The target is a cupin type-2 domain-containing protein from an Acidobacteriota bacterium, possibly a single domain of it: MTPQEIRASALDSNQIGSSGLPGVHTKVVFGDPSRPNFYTILLFVSPHTTIQAHSHRDDRIATVVSGEWHFGYGDHFDAKSLKTLPPGSVYSEPGGIGHNHFARTDAEAVIVEISGYGPTDTHYFDARNDPKSRESK

The starting binder is a nanobody, numbered sequentially along its chain: QVQLQESGGGLVQAGGSLRLSCAASGSNFRLIPAGWYRQAPGKLRELVAAISLHGVPFYADSVKGRFTISRDNAKNTVYLQMNSLKAEDTAVYYCNAVILRGDDVSRYWGQGTQVTVSS

Modelled complex:
């Protein structure tokens, strides 16, 4: 590889701490979200994606990089409580079971930068909304 | 194309200070998270500090309290203020950033800048 090829590379794909939905992809920017240290991931969300209420083990801080992110706190998805967050918006995801949040994209794809101190995970408030529910007991 | 250029390295006595800069240049890009890694001879490259798009900093335990990361988004530049330098801080320091161009997101590395701390 040339020095320039070494200087530009694709980000590592990741599913730890993501919603697990087909329209949601994450990539690791800094650190390792599976380990007890700080990490940064980018969340890529396709248009017309609904993410049901879920929580993460760790406290996370998020920044909307592009697109309009529709975000809310609560145990159940509620379209009326969604707040539209344009690029540049900053919000927190308090950690722990019981600190649930949900989101939606409309016509635009959205990129969100998320940082926390690992290990992180994803826990759906209603287990029936977990994309992995049929893969584990 | 986007290029990252580090500056500010050099030789300094223990207890001294240096300020590293990393300037991103190119067209039609946004600098998203950015950070500094370092690598001493015979050691693995380690993350030193990182900063989010909106200025939230993160530090490795070995530098916490001595190093400060900051960014100037108008200049597409990230800074690492290194105070109370120790011999163990001797390394090549690499700027690393994630760059958004349209829908493409890529990681970029600078060429590195040497920091040498003498006793």
């Amino acid at each position: 590889m040339t020095p320039q090829e070494i200087r530009a590379s694709a980000l590592d794909s990741n599913q730890i701490g993501s919603s697990g939905l087909p329209g949601v992809h994450t990539k690791v920017v800094f650190g390792d979200p599976s380990r007890p240290n700080f990490y940064t991931i980018l969340l890529f969300v396709s248009p017309h994606t609904t993410i049901q209420a879920h929580s993460h083990r760790d406290d996370r801080i998020a920044t909307v990089v592009s697109g309009e992110w529709h975000f809310g706190y609560g145990d159940h998805f509620d379209a009326k409580s969604l707040k539209t967050l344009p690029p540049g918006s900053v919000y927190s995801e308090p950690g722990g079971i019981g600190h649930n949040h949900f989101a939606r994209t409309d016509a635009e794809a959205v990129i969100v930068e998320i940082s926390g101190y690992g290990p992180t995970d994803t826990h759906y408030f209603d287990a029936r909304n977990d994309p992995k529910s049929r893969e584990s007991k | 194309q986007v290029q990252l250029q580090e500056s500010g390295g050099g030789l300094v006595q223990a207890g001294g200070s240096l300020r590293l800069s990393c300037a991103a240049s190119g067209s039609n890009f946004r600098l998203i998270p950015a950070g500094w890694y370092r690598q001493a001879p015979g050691k693995l490259r380690e993350l030193v500090a990182a900063i989010s798009l909106h200025g939230v900093p993160f530090y490795a335990d070995s530098v916490k309290g001595r190093f400060t990361i900051s960014r100037d988004n108008a200049k597409n530049t990230v800074y690492l203020q290194m105070n109370s330098l120790k011999a163990e801080d001797t390394a090549v320091y690499y700027c690393n950033a994630v760059i958004l161009r349209g829908d493409d997101v890529s990681r970029y590395w600078g060429q590195g800048t040497q920091v040498t701390v003498s006793s």

All structures and effects described here come from computation, not from experiment.

## Candidate 1: H54S

Binder H54, in CDR2, rests against target T63, G88 and V90 and hydrogen-bonds to the G88 backbone. The predicted consequence of H54S for complex formation is a large gain. Serine gives up G88 and V90 but hydrogen-bonds to T63, while binder L53 reaches target V65. A small polar side chain probably lets the loop settle closer to this strand. This candidate becomes the reference, the design on which further substitutions are made and judged.

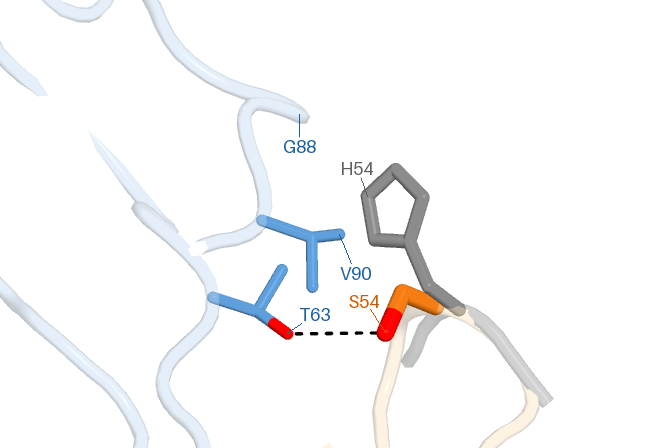
H54S beside target T63, G88 and V90, with the old side chain gray, the new one orange and target residues blue. Here and below, any dashes link polar atoms that lie close in one sampled model; only those that persist from model to model count as bonds in the text.

## Candidate 2: S106Y

Binder S106, in CDR3, has no lasting contact with the target. The S106Y variant's engagement likely remains steady. Tyrosine only grazes target S9, although binder V105 picks up target L42. The ring seems to find little surface to bury, and the reference stays.

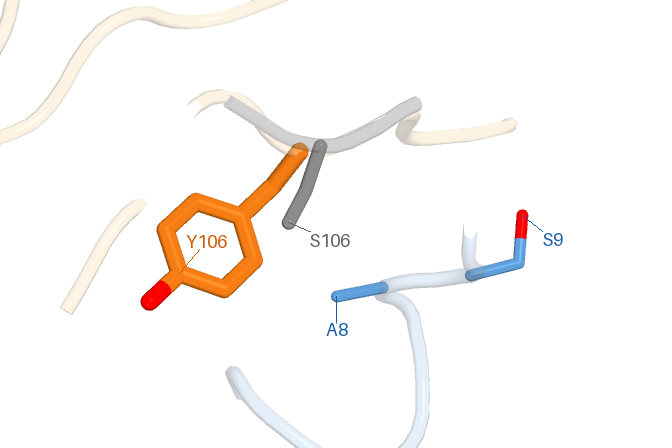
S106Y near target A8 and S9.

## Candidate 3: L53P and Y59L

In CDR2, binder L53 lies against target T63 and V65, and its backbone hydrogen-bonds to target E113. Binder Y59 brushes target N37, F38 and Y117. With L53P and Y59L, predicted binding is sharply down, and no reliable complex emerges. Proline lacks an amide hydrogen and restricts the backbone, so it may disrupt the bond to E113, though Y59L could share the blame. Neither is kept.

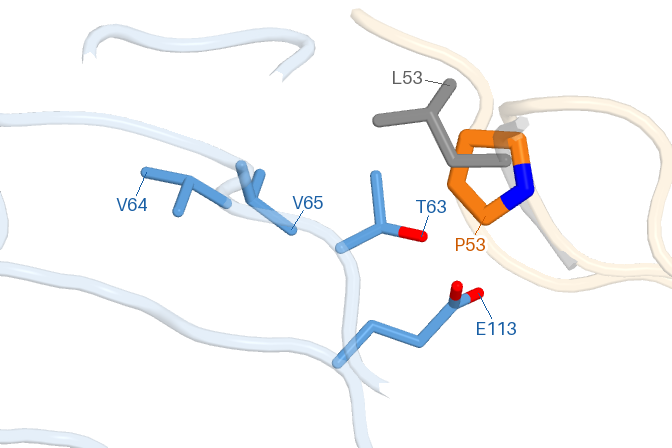
L53P laid onto the reference's pose, near target T63, V65 and E113.

## Candidate 4: L53E

L53E alone replaces the binder leucine that touches target T63, V65 and E113. This variant is expected to bind much more loosely. The backbone bond to E113 survives, but the contacts with T63 and V65 vanish, and binder P33 loses target V29 and T40. A carboxylate is probably costly to bury here, especially near the acidic E113. Leucine stays.

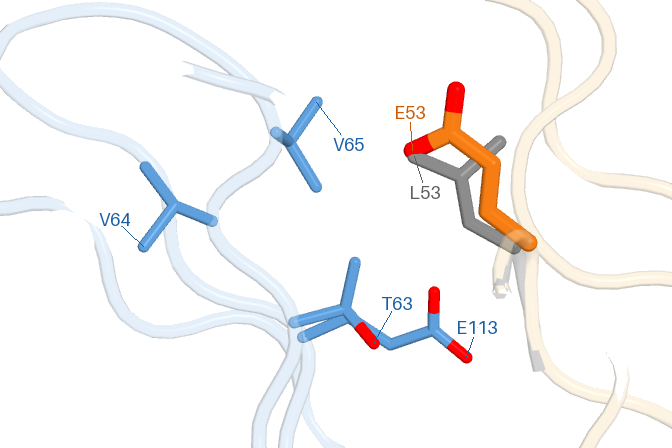
L53E among target T63, V65 and E113.

## Candidate 5: R30M and F58M

Binder R30, in CDR1, hydrogen-bonds to the backbone of target V65, while binder F58, in CDR2, covers target F38, S115 and Y117. Edited by R30M and F58M, the binder is predicted to bind about as strongly. M30 merely skims V65, and M58 retains only F38. The lost contacts may be worth little, or the substitutions may offset each other. The reference is unchanged.

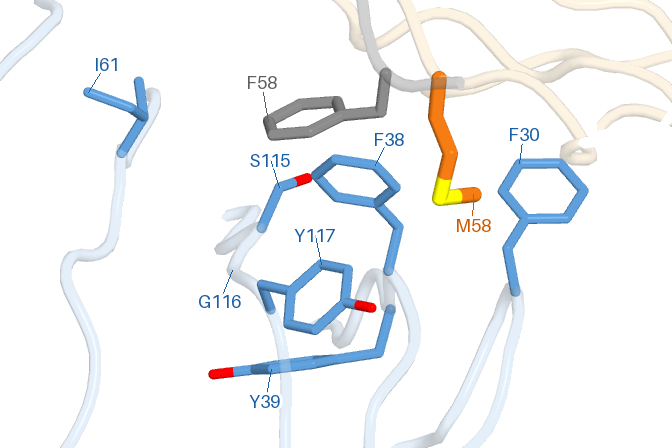
F58M near target F38, S115 and Y117.

## Candidate 6: L53F

L53F puts an aromatic ring where the binder's leucine meets target T63 and V65. With it applied, modelled binding is reduced. F53 keeps both contacts and the backbone bond to target E113. Elsewhere, binder L100 and V105 gain target I111 and L11 respectively, while binder P33 loses target T40 and binder F58 loses target S115. Hydrophobicity alone seems insufficient, as the ring may fit less well than leucine. It is not adopted.

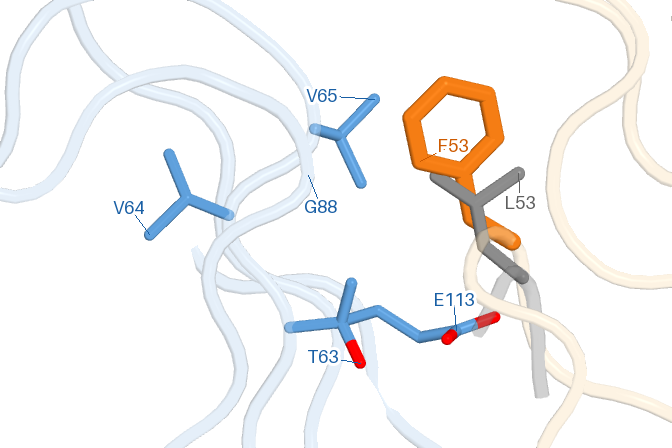
L53F beside target T63, V65 and E113.

## Candidate 7: A50I

Binder A50, in CDR2, sits against target F30 and F38. For A50I, the computed effect on complex formation is a large loss. Isoleucine touches the same rings, but the binder moves. Despite new contacts elsewhere, its P33, L47 and F58 part from target E113, F38 and S115 respectively. The space by the rings probably suits a methyl group and little more, so alanine stays.

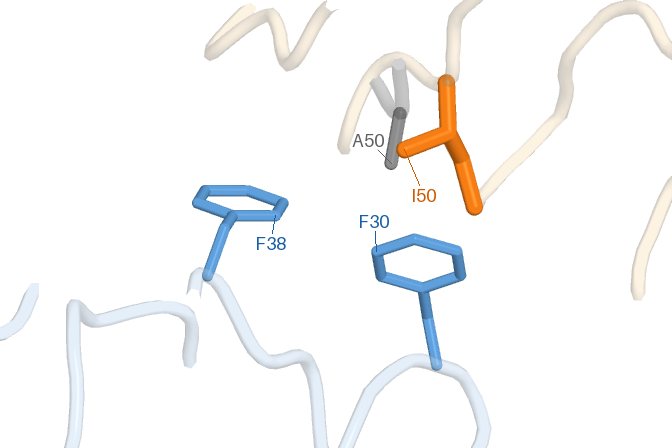
A50I against target F30 and F38.

## Candidate 8: I32E

Binder I32, in CDR1, leans on target V65. The I32E variant's engagement likely fades severely, and no dependable binding arrangement is found. Glutamate would bring a charge to a nonpolar contact close to target E113, a plausible cause that the uncertain structure cannot confirm. The substitution is dropped.

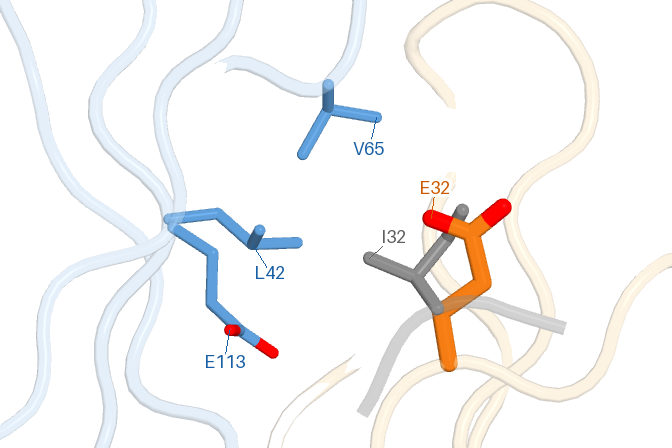
I32E with target L42, V65 and E113.

## Candidate 9: Y59D and V98L

Binder Y59 lightly touches target N37, F38 and Y117, and binder V98, in CDR3, meets target L11 and V29. With Y59D and V98L, predicted binding is down. D59 makes no stable contact, and L98 keeps V29 while trading L11 for target L42. The binder repositions, separating its P33 from target T40 and its F58 from target S115. The longer leucine may push it aside, but the aspartate could also be responsible. Both are discarded.

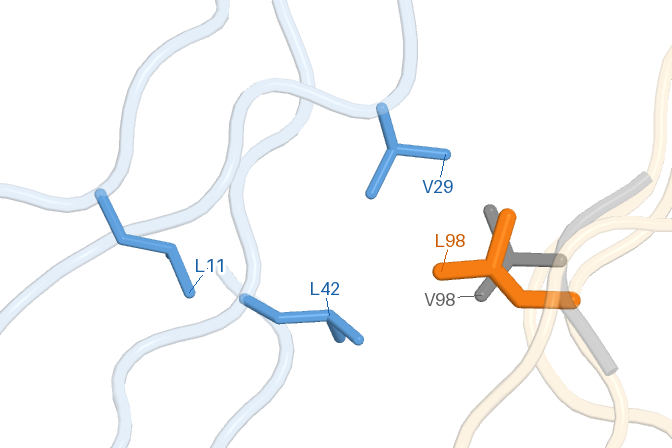
V98L among target L11, V29 and L42.

## Candidate 10: G35E and L100V

Binder G35, in CDR1, just reaches target F30, and binder L100, in CDR3, grazes target V65. Once G35E and L100V are made, the binder is expected to bind far more loosely, with no trustworthy placement on the target. A charged side chain may have no room beside F30, although the shortening at position 100 is not tested separately. The reference stands.

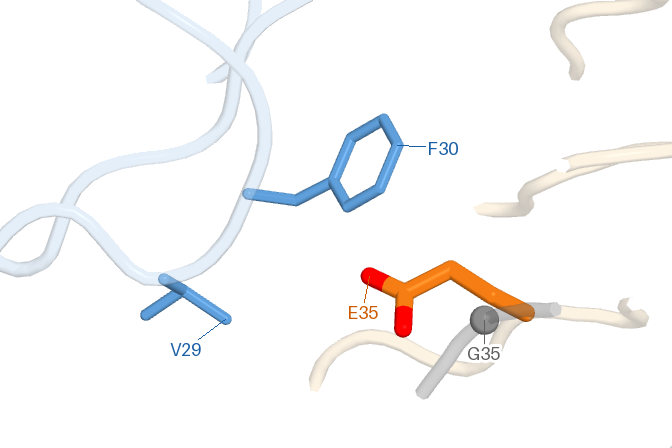
G35E near target V29 and F30.

## Candidate 11: L53F and V105Y

L53F, at the contact with target T63 and V65, is now paired with V105Y in CDR3, where the binder's valine touches target F44. So edited, the binder is predicted to bind much less strongly. Y105 reaches target K27 as well as F44, but the binder is displaced, and F53 retains only its backbone bond to target E113. The loss exceeds that of L53F alone, suggesting that tyrosine's bulk adds to the misfit. Neither is retained.

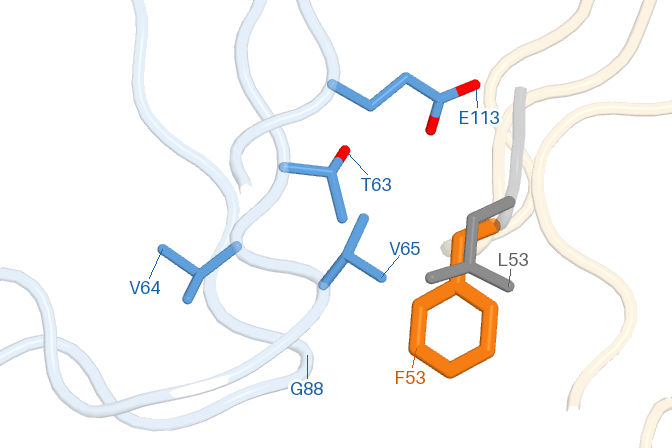
L53F with target T63, V65 and E113.

## Candidate 12: L53H and Y59R

Binder L53 contacts target T63, V65 and E113, and binder Y59 skims target N37, F38 and Y117. With L53H and Y59R applied, binding is presumably reduced. H53 holds T63 and the backbone bond to E113 but loses V65, while R59 finds no steady partner. A polar ring is probably a poor stand-in for leucine, though the arginine may contribute. The reference remains.

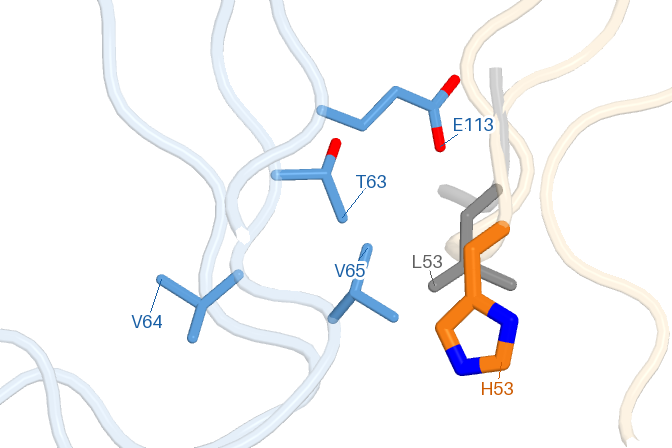
L53H near target T63, V65 and E113.

## Candidate 13: P33V and D103E

Binder P33, in CDR1, nestles against target V29, F30, T40 and E113, whereas binder D103, in CDR3, has no persistent contact. The predicted result of P33V with D103E is a gain. V33 keeps F30 and T40, and E103 reaches target F44.

The binder reseats: its I32 and L53 now lie against E113 and its R30 against target V65, while its Y37, L47 and L53 leave target F30, F38 and V65 respectively. Replacing proline may free the loop, and glutamate's extra length may help, but their shares cannot be separated. This is the new reference.

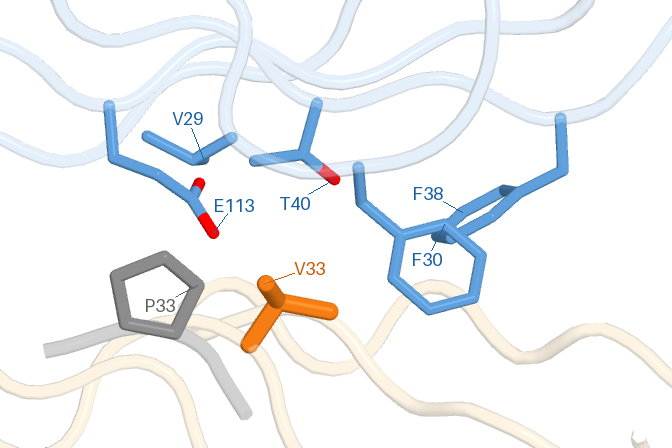
P33V among target V29, F30, T40 and E113.

## Candidate 14: V105M

In the reseated reference, binder V105 touches target K27. The V105M variant's engagement likely weakens greatly. Methionine extends to target V29 and L42, and binder L100 also gains L42, but binder V33 loses target T40. As with tyrosine, a larger residue here may gain local contact at the expense of the fit elsewhere. Valine stays.

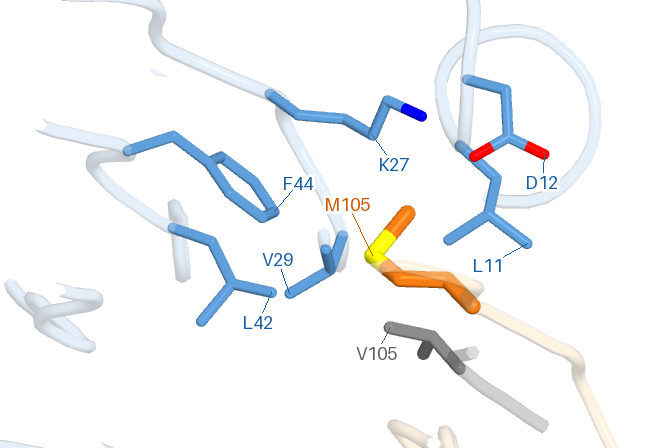
V105M near target K27, V29 and L42.

## Candidate 15: I32L and V56M

Binder I32 touches target V65 and E113, and binder V56, in CDR2, touches target F38, I61 and S115. With I32L and V56M, predicted binding is up. L32 bridges target L42 and V65, while M56 keeps valine's partners and adds target G116 and Y117.

Binder V33 gains a backbone hydrogen bond to E113, which proline could not have donated, and binder V105 meets L42. Binder S54 gains target V90 but loses I61 and a hydrogen bond to target T63, and binder L53 no longer presses against E113. Better filling of nonpolar surface is a plausible reason, though neither substitution is isolated. Both enter the reference.

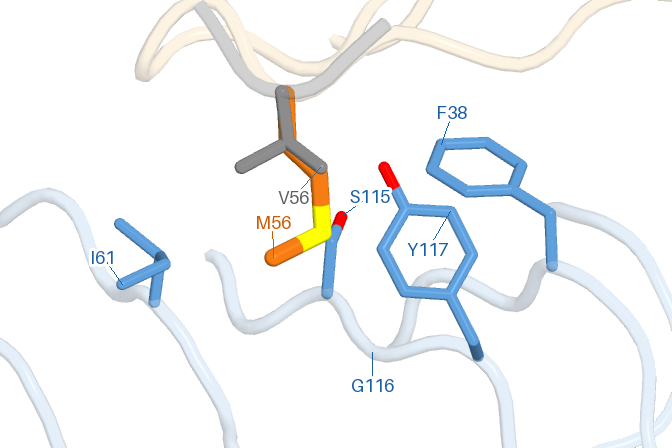
V56M beside target F38, I61, S115, G116 and Y117.

## Candidate 16: M56L and Y108V

Binder M56 spans target F38, I61 and S115 through Y117, while binder Y108, in CDR3, only brushes target E5. After M56L and Y108V, the binder is expected to bind much as before. Leucine reproduces methionine's contacts, and V108 has no regular partner. Position 56 apparently accepts either long hydrophobic side chain, and position 108 seems peripheral. The reference is retained.

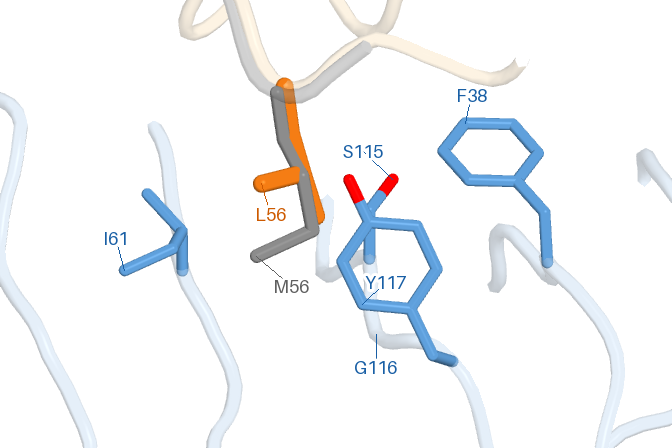
M56L beside target F38, I61, S115, G116 and Y117.

## What the target favors

The best design overall is candidate 15, which carries I32L, P33V, H54S, V56M and D103E. It has a confidently modelled interface and is predicted to bind far better than the starting nanobody: QVQLQESGGGLVQAGGSLRLSCAASGSNFRLLVAGWYRQAPGKLRELVAAISLSGMPFYADSVKGRFTISRDNAKNTVYLQMNSLKAEDTAVYYCNAVILRGEDVSRYWGQGTQVTVSS

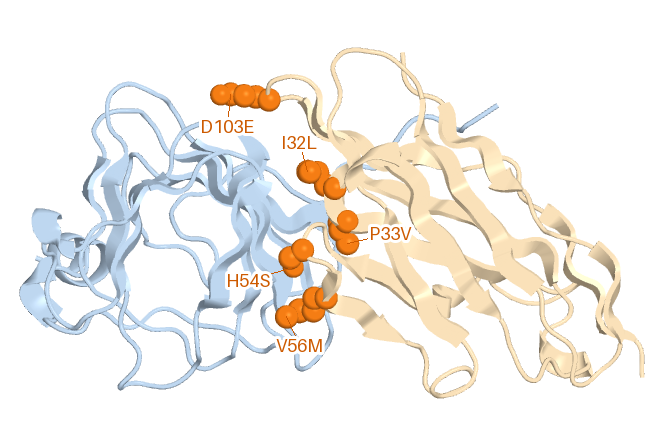
The final complex, with the target pale blue, the binder pale orange and side chains that differ from the start as orange spheres.

The predictions favor closely fitted aliphatic side chains on the target's strands. Binder L32 covers target L42 and V65, binder V33 and a small A50 meet target F30 and F38, and methionine or leucine at binder position 56 stretches from target F38 and I61 to Y117. In CDR3, binder V98 meets target V29, binder L100 meets target I111, and a compact V105 meets target L42 and F44.

The modelled polar anchors rely largely on backbone. The main chains of binder V33, L53, S54 and P57 bond to target E113, E113, T63 and Y117 respectively, and binder R30 and R107 bond to the backbone at target V65 and V29. Leucine is preferred to every alternative tried at binder position 53, and serine to histidine at 54.

The predictions argue against acidic residues at binder positions 32 and 53, rings at 53, and extra bulk at 50 and 105. Changes at 35, 59, 98 and 100 are suspect, but appear only in pairs. Above all, the predictions favor contacts that preserve the fit of the surrounding interface over added contact for its own sake.